An arginine projects from one of the target's helices, between a glutamate and a patch of small alanines, offering a binder both a positive charge and a long side chain to lean against. The target is a TetR family transcriptional regulator C-terminal domain-containing protein from Streptomyces, and the binder is a nanobody. All structures and effects described here come from a structural model, so they are plausible predictions that no experiment has checked.

Target sequence: GTDVTMLAAEGLSATERLRAHFAAQASRTSTTGVEYGCLLMTMASEGPTVGDEVGDVVRRSLAAWVGVLAPVIEEGQRSGEITSQEPASDLAAFLIDAFEGAGLRGKATRDEDAAMRSLGLALNAIKA

Starting nanobody: QVQLQESGGGLVQAGGSLRLSCAVSGITDDDYINYWYRQAPGKQRELVAIISSDGGTGYADSAKGRFTISRDNTKNTVYLQMDNLKPEDTAVYYCNASEGADYYWGQGTQVTVSS

Residues are numbered sequentially along each chain, with no antibody numbering scheme. The arginine is target R19, and at the start it forms a hydrogen bond with the backbone of binder G100 in CDR3. Elsewhere in that loop, binder A101 rests on target R117 and L121, and binder Y103 on target M116. From CDR1 and CDR2, binder Y35, I50 and S52 lie against target A23, A20 and E16, respectively.

The framework takes part too. Binder R45 forms a salt bridge with target E112, and binder W105 a hydrogen bond with target D113. Binder L47 covers target M6, A23 and A24 and makes a backbone hydrogen bond to target S27.

Every replacement is in the binder. Each variant is built from the baseline, meaning the best design so far, and compared with it.

Problem: What does G100T, in CDR3, do to predicted affinity?

Solution: Predicted affinity stays about level. T100 keeps the backbone hydrogen bond that glycine makes to target R19, and its side chain adds a contact with target N124. A small branched residue evidently fits here, but the extra contact brings no clear benefit. The starting design remains the baseline.

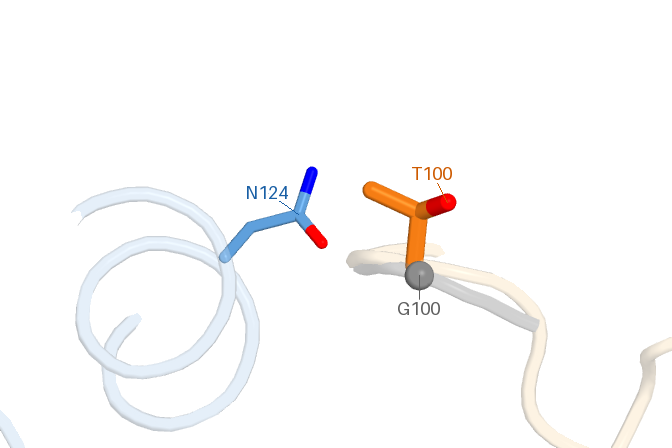
G100T is shown near target N124, with the old side chain in gray, the new one in orange and target residues in blue. Throughout, dashed lines are the polar contacts of just the one model drawn; only those that persist from model to model count as bonds in the text.

Problem: How does a variant combining Y35W in CDR1 with S52V and G56F in CDR2 fare?

Solution: Predicted affinity falls sharply, and the model cannot place the nanobody with confidence. In the baseline, binder Y35 lies on target A23, binder S52 lies on target E16, and binder G56 just grazes target G11 and L12. All three replacements add bulk, so crowding is a reasonable guess. With no dependable pose and several changes at once, none can be singled out, and none is kept.

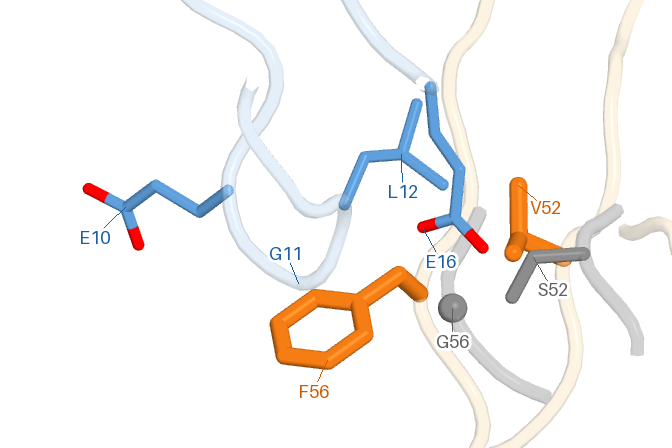
G56F and S52V are laid onto the earlier design's pose, beside target E10, G11, L12 and E16.

Problem: What happens with G56A alone, in CDR2?

Solution: This also brings a large fall in predicted affinity, with no reliable pose. Alanine adds only a methyl group where binder G56 skims the target loop at G11 and L12. There may be no room even for that, or CDR2 may need a backbone conformation that glycine adopts more easily than other residues. A position can matter greatly while making very little contact. The baseline keeps G56.

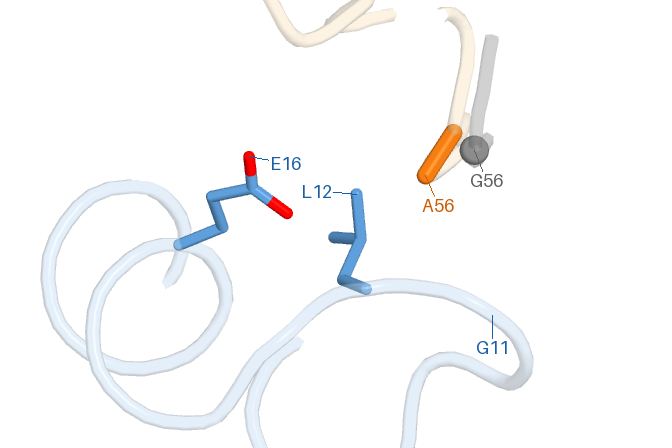
G56A is shown with target G11, L12 and E16.

Problem: How does the design respond to Y103E, in CDR3?

Solution: Predicted affinity drops steeply, and the binding pose becomes uncertain. The ring of binder Y103 lies against target M116, a nonpolar partner. Glutamate takes away that surface and would bring a negative charge close to target D113. Both are plausible costs, although there is no trustworthy structure in which to check them. The replacement is discarded.

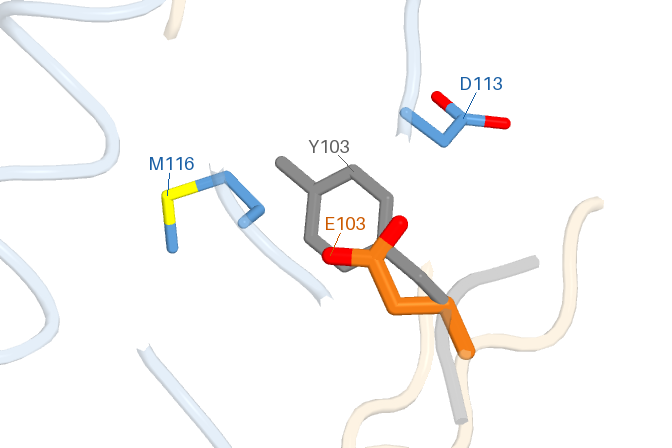
Y103E is shown beside target D113 and M116.

Problem: What is the effect of G56W, in CDR2?

Solution: Once more predicted affinity falls a long way, and the model finds no convincing arrangement. Tryptophan puts the largest side chain where glycine only brushes target G11 and L12. Since alanine fares similarly, the loss of glycine itself is the likely problem, whether through space or backbone shape. The baseline is unchanged.

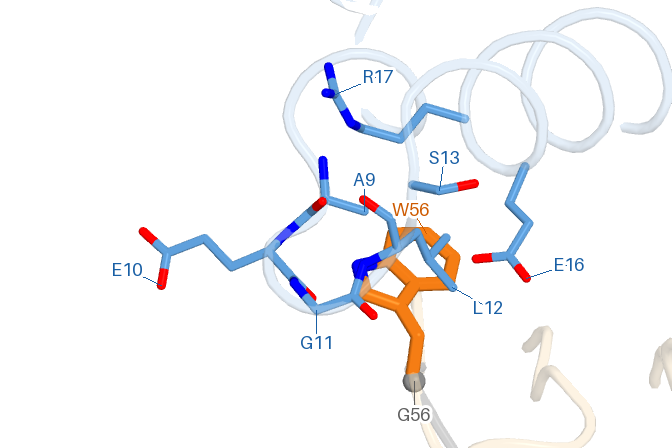
G56W is laid onto the earlier design's pose, alongside target A9 through S13, E16 and R17.

Problem: What follows from I33M in CDR1 together with S52A and T57I in CDR2?

Solution: There is little change in predicted affinity. Binder M33 settles against target E16 and R19, which isoleucine hardly reaches. Binder A52 keeps serine's contact with target E16, suggesting that the hydroxyl is dispensable. Binder I57, like threonine, only skims the target loop around A9 and L12. The replacements could each be neutral or could offset one another, and none is carried forward.

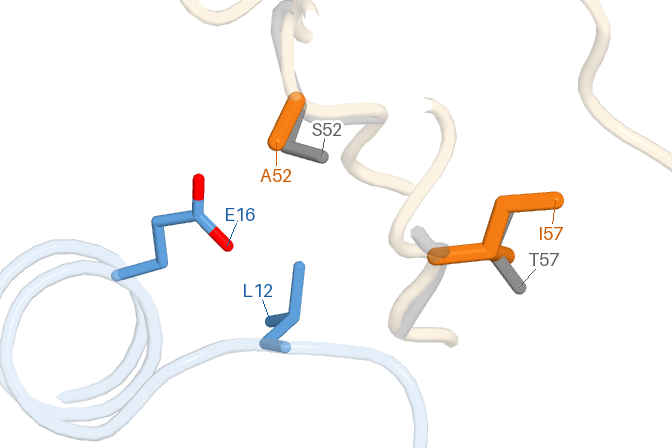
T57I and S52A are shown with target L12 and E16.

Problem: How do S52T and G58Q in CDR2, combined with Y103N in CDR3, compare with the baseline?

Solution: The variant suffers a large fall in predicted affinity and has no well-defined pose. Threonine adds a branch where binder S52 meets target E16. Glutamine adds a long side chain where binder G58 passes lightly over target M6, A9 and L12. Asparagine removes the ring that covers target M116. That last change echoes Y103E, but any of the three could be responsible. All are dropped.

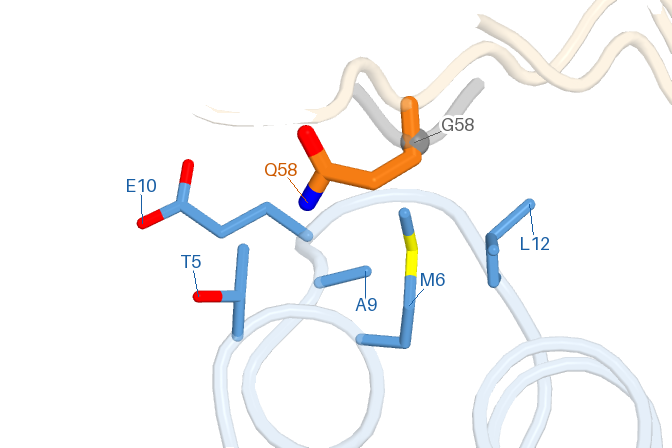
G58Q is shown near target T5, M6, A9, E10 and L12.

Problem: What does I33L, in CDR1, do on its own?

Solution: Predicted affinity rises. Binder I33 has only a glancing contact with target E16 and R19, whereas L33 rests against both. Leucine branches one carbon farther from the backbone, which probably helps it meet the nonpolar stems of these charged side chains. Methionine makes the same contacts without an overall gain, but its companion replacements cloud the comparison. The rise comes even though binder D31 now sits near the like charge of target E16. I33L enters the baseline.

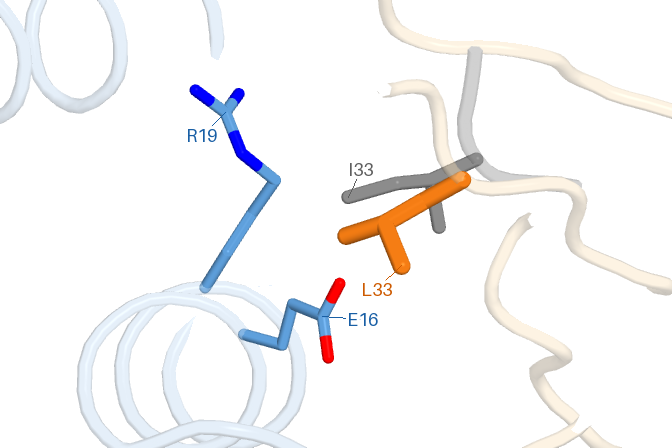
I33L is shown with target E16 and R19.

Problem: Does the neighboring CDR1 replacement N34V alter predicted affinity?

Solution: It makes no appreciable difference. Neither asparagine nor valine holds a steady contact with the target, so the change from polar to nonpolar has little to act on at the interface. Binder Y103 loses a contact it has in the current baseline, with target D113, at no evident cost. N34 stays.

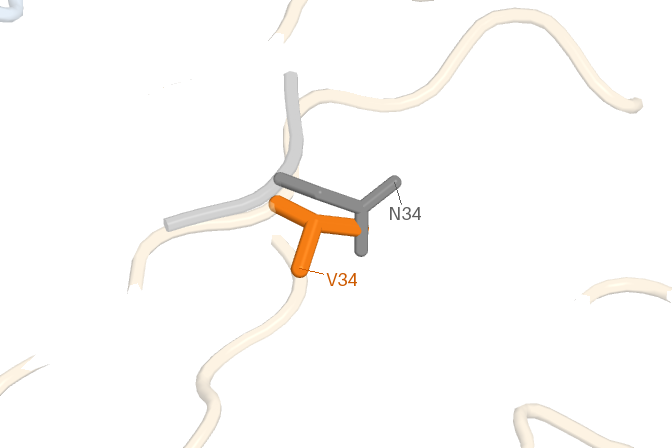
N34V is shown with no target residue close enough to draw.

Problem: What is the result of Y103L, in CDR3?

Solution: The result is a rise in predicted affinity. Tyrosine lies on target D113 and M116, while leucine lies on target D113 and R117. Set beside Y103E, this suggests that the site suits a nonpolar side chain and does not require a ring.

Other contacts shift as well. Binder Y35 leaves target A23 and, along with binder S98, forms a hydrogen bond to target R19. Binder A101 picks up contact with target R117, and binder D31 is no longer close to target E16. Some of the gain may come from this wider adjustment. Y103L joins I33L in the baseline.

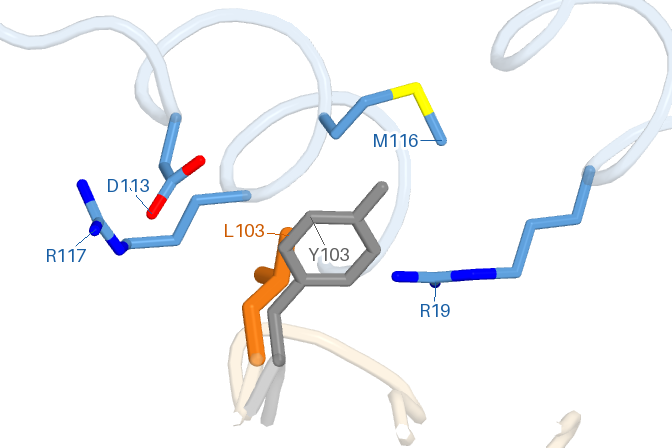
Y103L is shown with target R19, D113, M116 and R117.

Problem: How does T57N, in CDR2, affect the design?

Solution: Predicted affinity holds steady. Threonine and asparagine both make only slight contact with target A9, E10 and L12. Together with the earlier variant containing isoleucine here, this suggests that position 57 is much more tolerant than its neighbor, binder G56. The baseline keeps T57.

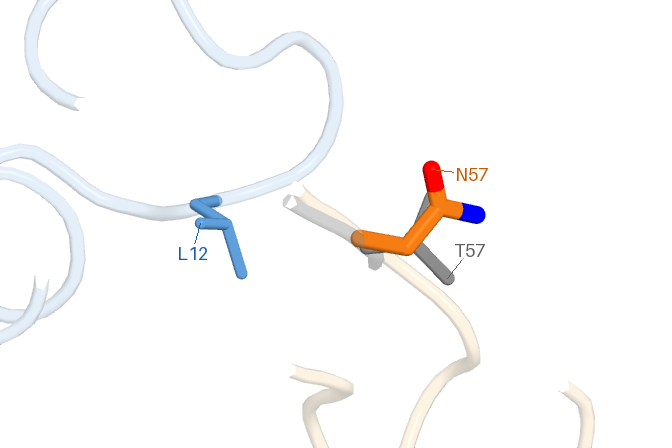
T57N is shown near target L12.

Problem: What happens when CDR3 carries G100F?

Solution: Predicted affinity falls. The new ring reaches target N124 and K127, but the backbone hydrogen bond to target R19 disappears. Binder Y35 also gives up its bond to target R19 and returns to target A23, and binder L103 loses touch with target R117. Threonine at position 100 preserves the backbone bond and is tolerated, so the likely explanation is that the larger ring displaces the loop. G100 is retained.

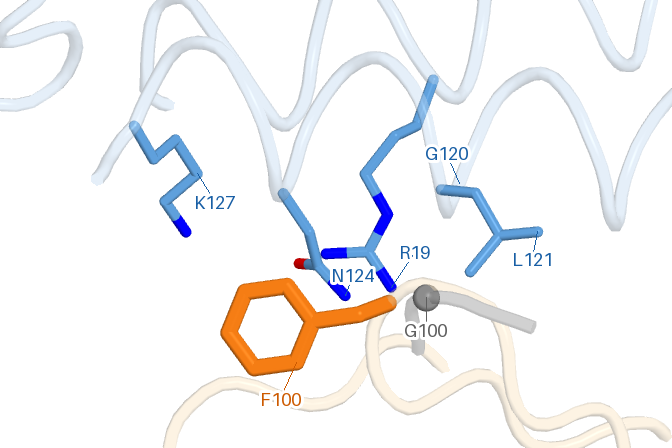
G100F is shown with target R19, G120, L121, N124 and K127.

Problem: What do D29S and Y32N in CDR1, together with S53R in CDR2, do to predicted affinity?

Solution: Together they raise it, although the replaced residues scarcely meet the target. Binder positions 29 and 53 have no steady contact before or after, and binder N32 only brushes target E16. The notable change is at the unaltered binder D31, which now forms salt bridges with target R19 and K127. Meanwhile binder Y35 and S98 lose their hydrogen bonds to target R19, Y35 settles on target A23, and binder D61 loses a hydrogen bond to target T5.

The replacements may let CDR1 present its aspartate to the target's positive charges more effectively, but no single one can take the credit. All three enter the baseline.

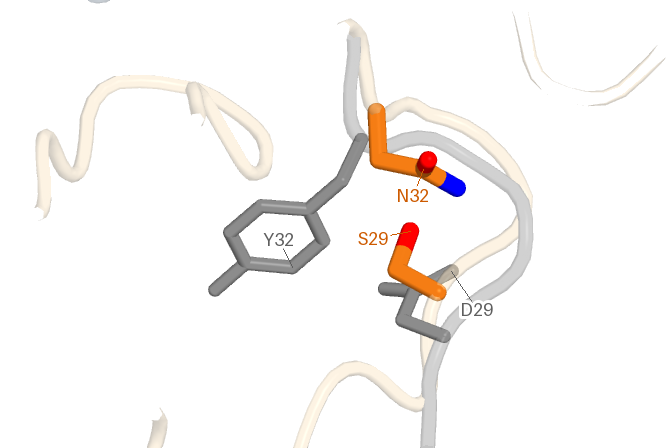
Y32N and D29S are shown with no target residue near enough to draw.

Problem: How does A101F, in CDR3, fare?

Solution: Predicted affinity falls substantially. Phenylalanine contacts target G120 and L121, just as alanine does in the baseline, so its bulk gains no new partner. The salt bridge between binder D31 and target R19 is also lost. Alanine probably fits closely against this helix, and a ring may push the surrounding interface out of position. A101 stays.

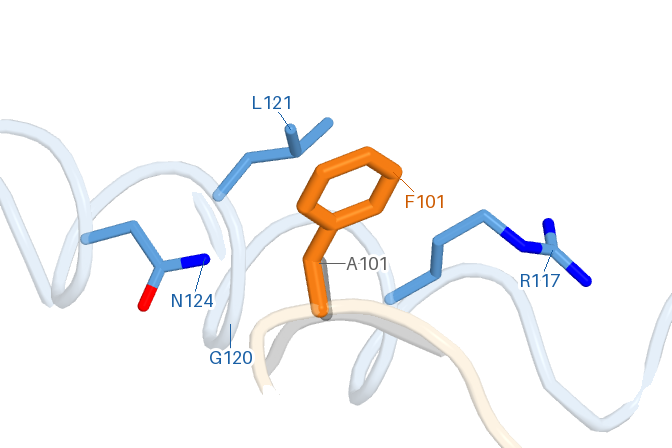
A101F is shown with target R117, G120, L121 and N124.

Problem: What does the charge reversal D54K, in CDR2, do?

Solution: Predicted affinity is essentially unchanged. Neither aspartate nor lysine makes a lasting contact with the target, which probably explains why the sign of the charge matters so little here. The replacement is not kept.

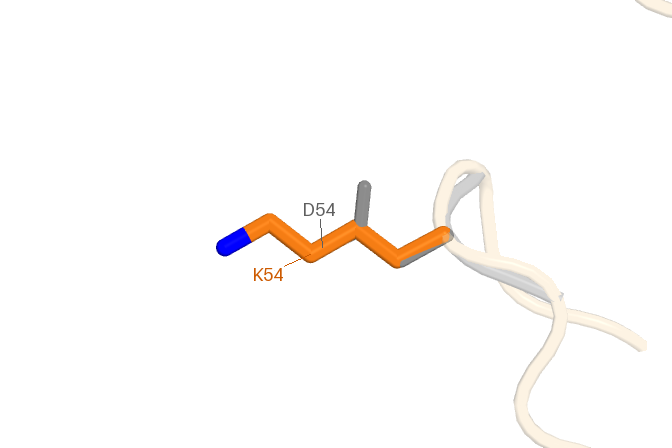
D54K is shown with no target residue within drawing range.

The best design overall carries D29S, Y32N, I33L, S53R and Y103L. Its predicted affinity is far higher than that of the starting nanobody, and its interface is modelled with confidence.

Final nanobody: QVQLQESGGGLVQAGGSLRLSCAVSGITSDDNLNYWYRQAPGKQRELVAIISRDGGTGYADSAKGRFTISRDNTKNTVYLQMDNLKPEDTAVYYCNASEGADLYWGQGTQVTVSS

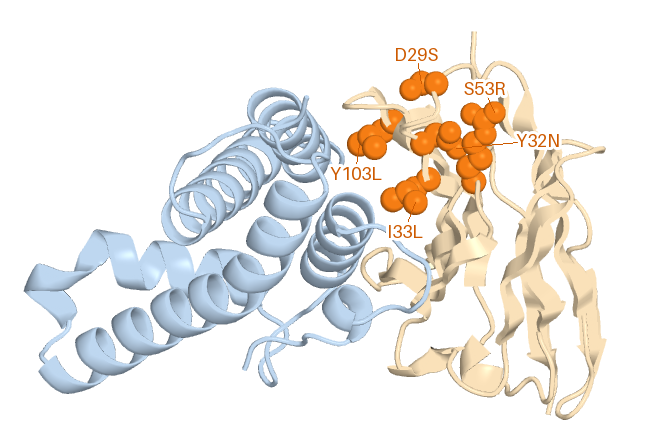
The whole final complex is shown with the target in pale blue, the binder in pale orange and the side chains that differ from the start as orange spheres.

The predictions favor a binder that engages target R19 in several ways. An aspartate at binder position 31 pairs with it and with target K127, leucine at 33 lies along it and target E16, and the backbone at 100 forms a hydrogen bond to it. In CDR3, the favored residues are glycine or threonine at 100, a small alanine at 101 against target G120 and L121, and a nonpolar leucine at 103, which in the final design rests on target D113 and M116.

Binder Y35, L47 and I50 supply nonpolar cover for target A20, A23 and A24, with L47 also making its backbone bond to target S27. In the framework, the positive R45 pairs with target E112, W105 bonds to target D113, and Q44 rests on target T29. None of these binder residues is varied alone, so their importance is inferred from the modelled contacts. Binder D61 remains near the like charge of target D3, a possible weakness that goes untested.

The predictions argue against replacing binder G56, putting bulky rings at 100 or 101, or placing a negative charge at 103, while positions 34, 54 and 57 tolerate the replacements tried with no clear gain. This target appears to favor compact, closely fitting side chains on its helices and an acidic partner for its R19 and K127.